The target is the molybdopterin synthase sulfur carrier subunit from Planctomycetota.

Target sequence: MKLTLEWMSQLRVAAGTALQVLDCPDGVHLTEALEQAIAELPDDRSEALRPLVLVDGRRVSALLVALDGVQVLTDGNPELRPGSTLVLSSPIAGG

Starting binder sequence: SLFRGLSREERRELLRFLYRYLKRFVRFIQKHNIKFDEGDGKIYRRIFYSFLRIEDRLAVSYLLDEDDDDFELSDDEIEALEKAIDFVEKYIQ

Predicted complex (target, then binder):
């Protein structure tokens, strides 16, 4: 199934792209899709991005996620649907 | 408006404060798994996306070590911040 990821904020800089299209197995959950997205990037981008997104297979608590226009709260790890769009942001800690 | 009569530096400082306030609210909602009814949920969703877009633009400036003078918000962004603050205050009190 195809997913669209939009990397925002510092994630866009770390990922080196604002937009990423994934082709995932049907029935993947949010964290599995994030792992695949990170792994598909060049090694230097993947290394910079991973600690901002995932720790021990769980999304980092500061990671903001919108799935098809709806914020995914901290306890959420939804199963994704074909054609879904994820918007991902890690706001700058300062400020 | 809140911004009338402020120097450029004072205006920038106030905008940064309002942005931080909104950031803390969005993070609070996520951290505590707070859910809104359908009506408030629609309003919050617009606020959430406005925050994401503003944060994306500002974070790139900050990460590229650009001058604080790049901290400017458009009239639409300022309106979004003002509406967000009104929403937060209305439902926290």
């Amino acid at each position: 199934m195809k997913l669209t990821l939009e990397w925002m904020s510092q994630l866009r800089v770390a990922a080196g792209t604002a937009l990423q299209v994934l082709d995932c197995p049907d029935g993947v959950h949010l964290t599995e899709a994030l792992e695949q997205a990170i792994a598909e990037l060049p090694d230097d981008r993947s290394e910079a991005l991973r600690p901002l997104v995932l720790v021990d297979g769980r999304r980092v608590s500061a990671l903001l996620v919108a799935l098809d226009g709806v914020q995914v709260l901290t306890d959420g790890n939804p199963e994704l649907r074909p054609g879904s769009t994820l918007v991902l942001s890690s706001p700058i800690a300062g400020g | 408006s809140l911004f009338r009569g402020l120097s450029r530096e004072e205006r920038r400082e106030l905008l940064r404060f309002l942005y931080r306030y909104l950031k803390r609210f969005v993070r609070f909602i996520q951290k505590h798994n707070i859910k809104f009814d359908e009506g408030d949920g629609k309003i919050y969703r617009r606020i959430f996306y406005s925050f994401l877009r503003i944060e994306d633009r500002l974070a790139v400036s900050y990460l590229l070590d650009e001058d604080d003078d790049d901290f400017e918000l458009s009239d639409d962004e300022i309106e979004a911040l003002e509406k967000a603050i009104d929403f937060v205050e209305k439902y926290i009190q």

All structures and binding effects described here are computed, and none is measured.

## Round 1

The binder receives F51->L + D56->G. Its F51 rests on target L64 and P91. Its D56 touches target M8, hydrogen-bonds to the S9 backbone and forms a salt bridge with target R12.

The predicted change in binding is a large decrease. No reliable pose emerges, and the starting binder remains the template for further replacements. Glycine removes the polar side chain and tends to destabilize helices, while leucine offers less surface than phenylalanine; either could be responsible.

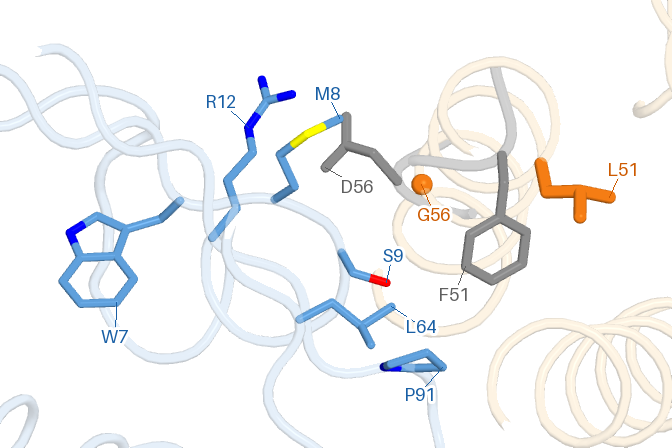
D56->G and F51->L near target M8, S9, R12, L64 and P91, with old side chains gray, new ones orange and target residues blue. Only one of the repeated predictions is pictured each time, with dashes for its possible hydrogen bonds; some don't hold up in repeat predictions, and the text doesn't count them.

## Round 2

Next comes K31->E + Y49->E + L52->S. Binder K31 grazes target T74, Y49 lies against A66, G69 and V87 and hydrogen-bonds to the G69 backbone, and L52 meets target L64.

With these replacements, the target is predicted to find the binder a much looser partner. The variant has no convincing placement and is dropped. Glutamate and serine probably suit this largely nonpolar patch poorly.

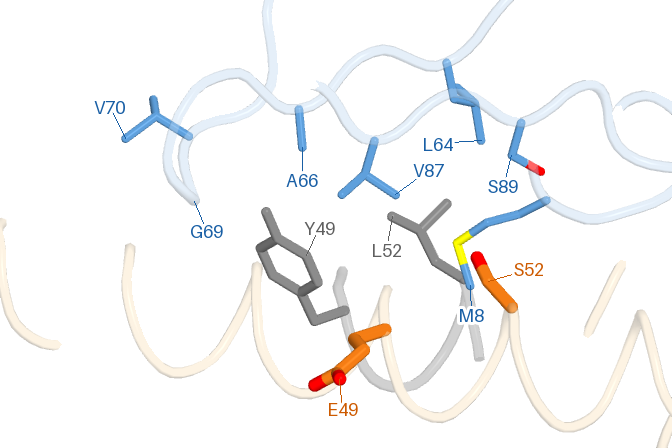
Y49->E and L52->S, laid onto the template's pose, near target L64, A66, G69 and V87.

## Round 3

This round tests F48->M + E55->D. Binder F48 covers target L64, V65, A66 and Q71, while E55 touches P91 and hydrogen-bonds to S9 and the I92 backbone.

As a result of the pair, predicted affinity falls sharply. The pose is uncertain, and the template stays. Methionine lacks the broad, rigid ring and aspartate has less reach, but their effects cannot be separated.

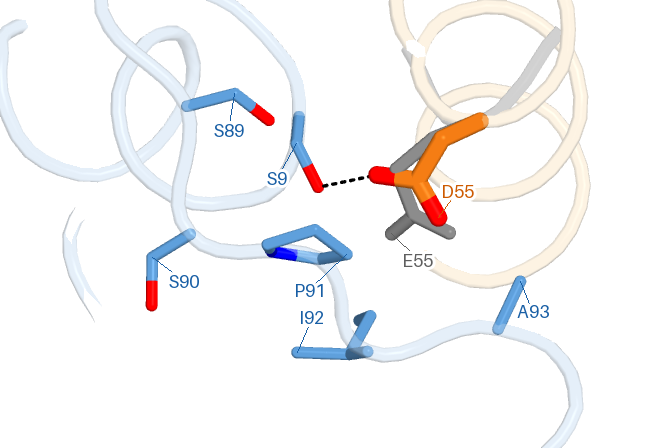
E55->D near target S9, P91 and I92.

## Round 4

The replacements are L6->A + Y19->W, in a binder loop and the first helix respectively. Neither original residue touches the target consistently.

All told, the variant is predicted to bind much more strongly, and it becomes the template. A6 makes no steady contact, but W19 lies against target P91, A93 and G94. The pose shifts: binder I29 and Q30 reach target V72, while R20 and K23 lose their hold on the target's C-terminal tail. Tryptophan's large ring plausibly suits the proline and its small neighbors, though it is not tested alone.

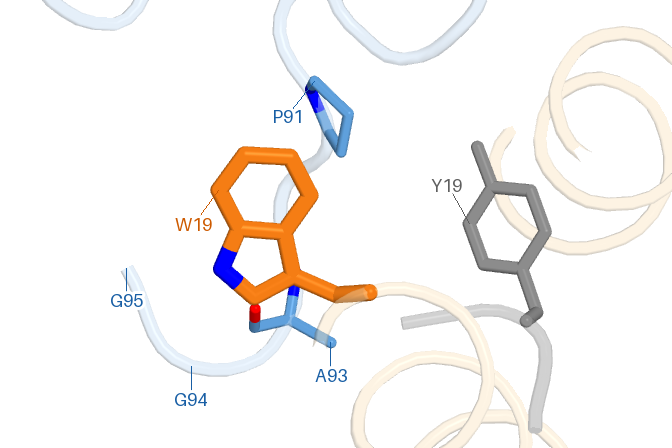
Y19->W near target P91, A93 and G94, with the old binder laid onto the new pose.

## Round 5

The template receives K35->R + E55->H + A59->T. Binder K35 rests on target V70 and Q71, E55 hydrogen-bonds to S9 and touches P91, and A59 meets S9 and I92.

The computed change in binding is an increase, so all three are carried forward. R35 and H55 only brush the target, while T59 sits against S9 and Q10. Elsewhere, binder R12 gains contact with target I92 and hydrogen bonds to the A93 and G95 backbone, although W19 loses A93. The gain may reflect small adjustments across the interface, with no single replacement clearly responsible.

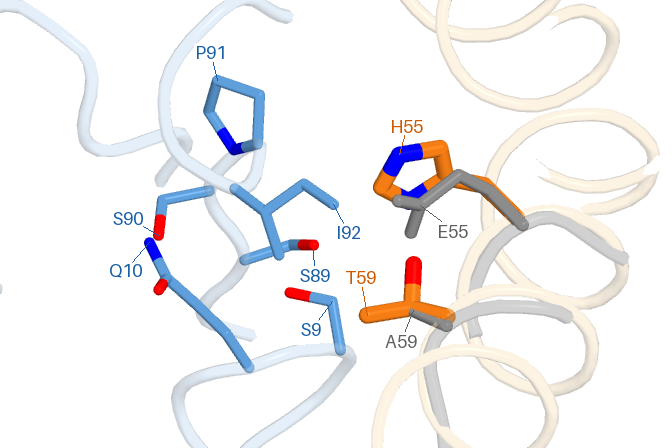
E55->H and A59->T near target S9, Q10, P91 and I92.

## Round 6

Now the binder takes L15->F + F48->K + L52->R. Its L15 skims target I92, F48 covers target L64, A66 and V72, and L52 touches M8.

The target is expected to find this binder a far looser partner. No dependable pose is found, and the template is unchanged. Burying positive charges against hydrophobic side chains is the likely cost.

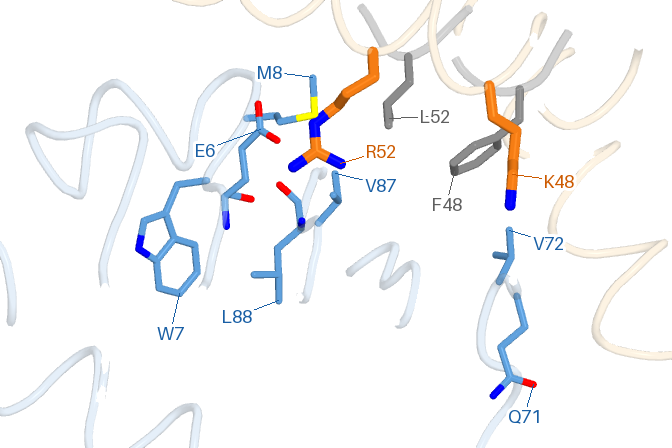
L52->R and F48->K, laid onto the template's pose, near target M8, V72 and V87.

## Round 7

This round tries Q30->N + L64->E. Binder Q30 hydrogen-bonds to the target's L73 backbone and touches T74; the binder's own L64 has no lasting target contact.

With this pair, predicted affinity holds, and the template stays. The shorter N30 keeps T74 but loses the hydrogen bond, and E64 remains out of contact. That bond appears dispensable.

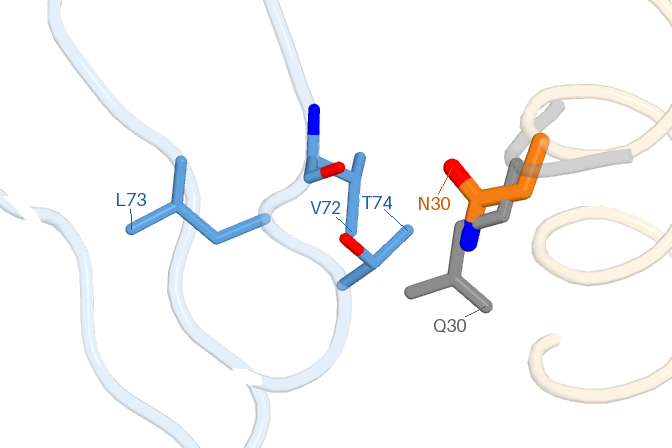
Q30->N beside target V72, L73 and T74.

## Round 8

Next is R12->I + D56->N + T59->G. Binder R12 holds target I92, A93 and G95; D56 engages target M8, the S9 backbone and R12; T59 meets S9 and Q10.

Overall, the variant is predicted to bind about as well as the template, and is not adopted. I12 keeps only I92, G59 makes glancing contacts, and binder H55 gains a hydrogen bond to target S9. N56 loses the salt bridge but retains M8 and the backbone bond, suggesting that shape and hydrogen bonding matter more here than charge.

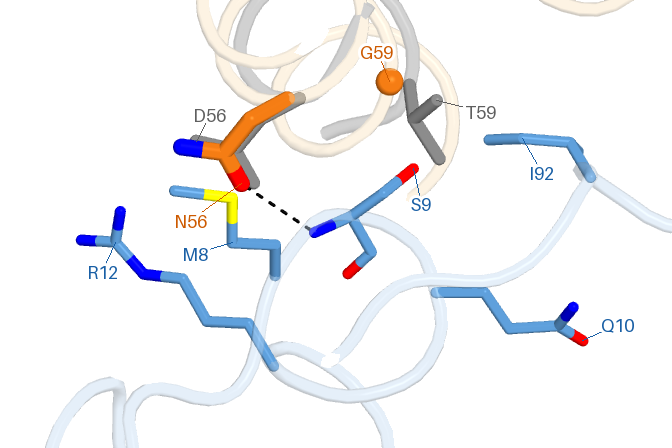
D56->N and T59->G near target M8, S9, Q10 and R12.

## Round 9

The replacements are R12->N + L52->F. Binder R12 starts against the target's tail, and L52 against M8.

The modelled effect on binding is a large decrease, so the template stands. N12 only grazes the tail, and binder D56 loses its salt bridge, but F52 reaches target M8, L64, V87 and S89. Contacts alone explain little, since round 8 tolerates similar losses. The rigid ring may crowd its site.

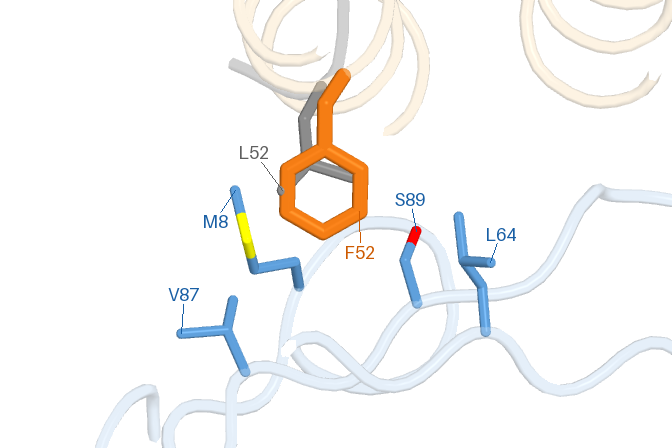
L52->F among target M8, L64, V87 and S89.

## Round 10

The binder receives I34->N + D56->F. Its I34 brushes target V70, while D56 touches M8 and makes polar bonds to S9 and target R12.

So modified, the binder is predicted to be a much looser partner, and it is discarded. N34 has no steady contact. F56 lies against the same three target residues but makes neither polar bond, probably leaving the S9 backbone without a partner.

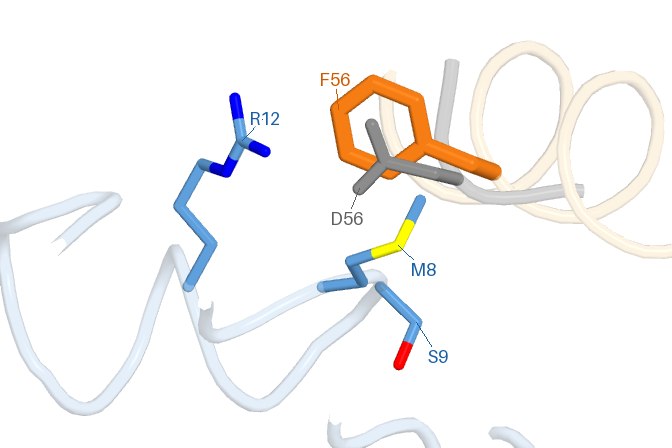
D56->F beside target M8, S9 and R12.

## Round 11

This round combines R12->L + Q30->N + D67->S. Binder R12 and Q30 hydrogen-bond to the target's backbone at the tail and L73 respectively; D67 has no regular contact.

Following these replacements, computed affinity holds, leaving the template in place. L12 and S67 make no steady contact, N30 keeps T74, and binder L15 settles onto target I92. L15 may compensate for the departed arginine.

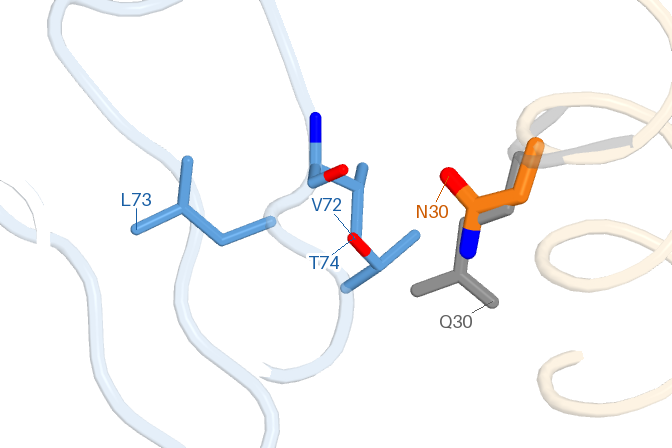
Q30->N near target V72, L73 and T74.

## Round 12

Next comes I29->W + R45->Q + Y49->F. Binder I29 rests on target V72, R45 skims G69, and Y49 lightly touches A66, G69 and V87.

Taken together, these are predicted to weaken binding, and none is kept. W29 retains V72, Q45 hydrogen-bonds to the G69 backbone, and F49 lies on G69 and V87. Binder V26 loses target L64, but that also happens harmlessly in round 11, so the contacts give no clear explanation.

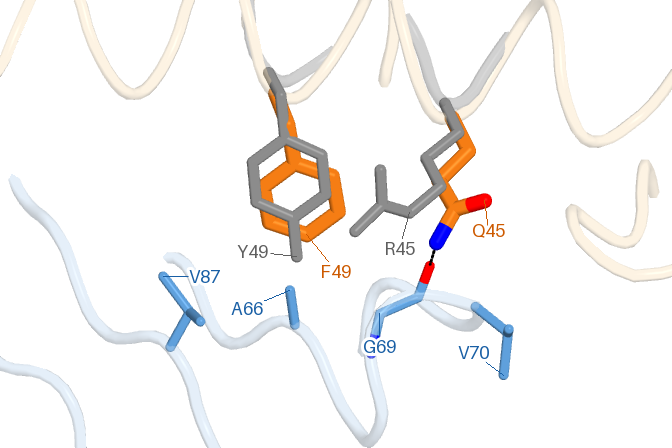
Y49->F and R45->Q near target A66, G69 and V87.

## Round 13

The pair tested is R12->Y + L15->A. Binder R12 touches target I92 and bonds to the tail's backbone, while L15 grazes I92.

The predicted change in binding is negligible, and the template stays. Y12 keeps I92 without the hydrogen bonds, and A15 still grazes it. Binder T59 gains I92 as L63 loses it, suggesting that the tail accepts several arrangements.

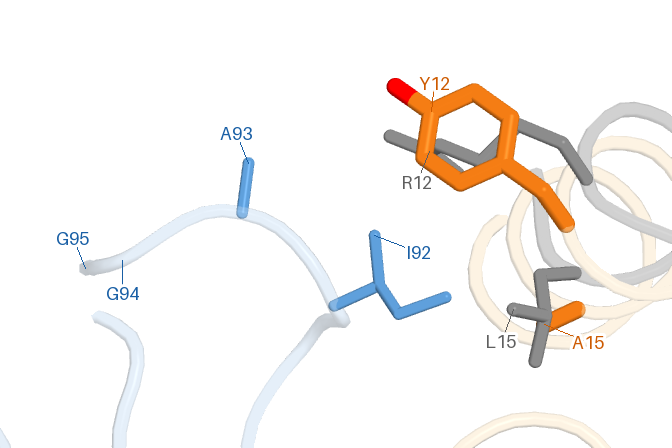
R12->Y and L15->A near target I92, A93 and G95.

## Round 14

Here the replacements are L15->A + Q30->N. Binder L15 lightly meets target I92, and Q30 engages L73 and T74.

The target is expected to find this an essentially unchanged partner, so the template is retained. A15 brushes I92, N30 touches T74, and binder R12 loses its tail hydrogen bonds. Again, these bonds seem to contribute little.

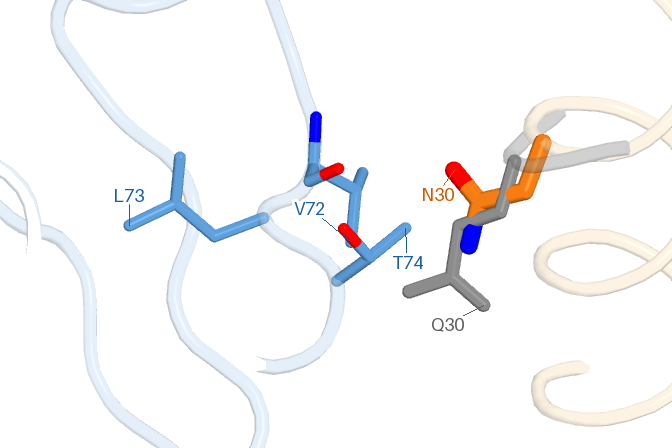
Q30->N alongside target V72, L73 and T74.

## Round 15

The template receives R35->I + D56->Q. Binder R35 skims target V70 and Q71; D56 contacts target M8, S9 and R12.

As a result, predicted affinity decreases, and the variant is set aside. I35 sits more firmly on V70 and Q71, but Q56 keeps only M8. Glutamine may be too long for the S9 backbone bond that both aspartate and asparagine make.

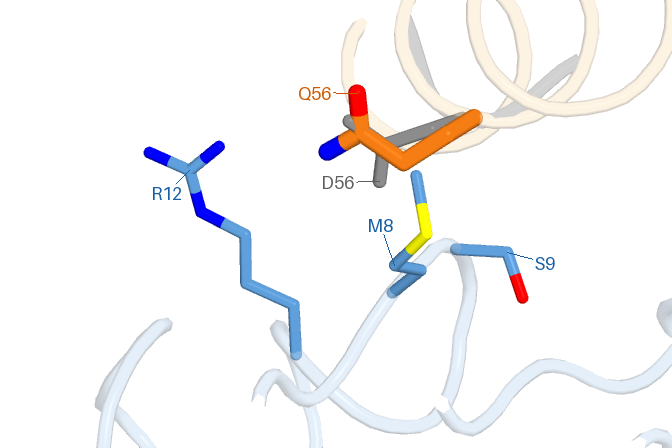
D56->Q near target M8, S9 and R12.

## Round 16

This round tests R16->L + L52->M + V60->Y. Binder R16 grazes target G94 and G95, L52 touches M8, and V60 brushes target S9, R12 and V13.

On balance, the variant is predicted to bind much like the template, which stays. L16 reaches target I92, M52 meets M8 and S89, and Y60 lies on target R12 and V13. Binder R12 and L63 lose I92, possibly offsetting the gains. Flexible methionine seems to fit where leucine does.

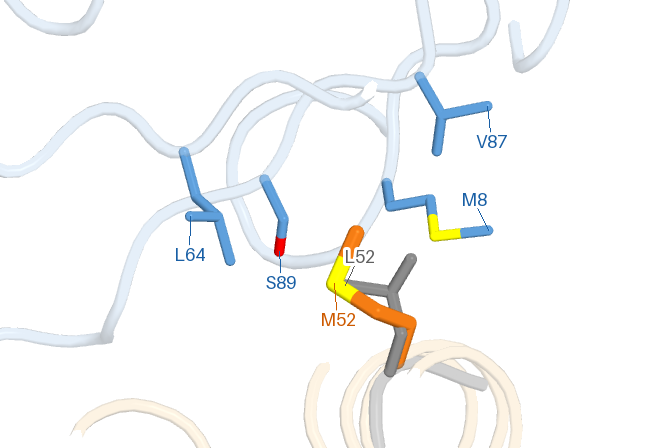
L52->M among target M8, L64, V87 and S89.

## What the predictions favor

The best design comes from round 5 and carries L6->A + Y19->W + K35->R + E55->H + A59->T. It has a confidently modelled interface and is predicted to bind much more strongly than the starting binder.

Final sequence: SLFRGASREERRELLRFLWRYLKRFVRFIQKHNIRFDEGDGKIYRRIFYSFLRIHDRLTVSYLLDEDDDDFELSDDEIEALEKAIDFVEKYIQ

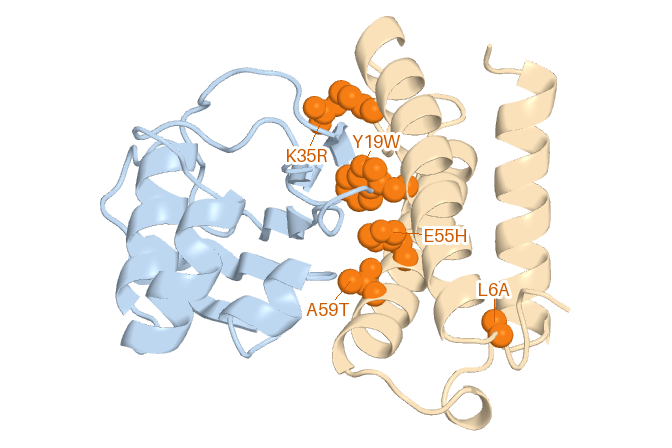
The final complex, with the target pale blue, the binder pale orange and side chains that differ from the start as orange spheres.

The predictions favor hydrophobic coverage of target L64, A66 and V72, supplied by binder L22, V26, I29 and F48. They also favor a large aromatic at binder position 19, where tryptophan finally spans target L64 and S89 through P91. Binder F36 pairs its backbone with target V70, R53 forms a salt bridge with target E6, and Y62 and L63 cover target I92, though these binder positions go untested.

Near target M8 and S9, the preferred binder residues are leucine or methionine at 52 and a short hydrogen-bonding aspartate or asparagine at 56. Side-chain hydrogen bonds from binder positions 12 and 30 appear optional. Because every round combines replacements, the warnings are inferences: avoid giving up F48, placing charge at 49, putting polar or aromatic residues at 52, or losing the bond from 56 to the target's S9 backbone.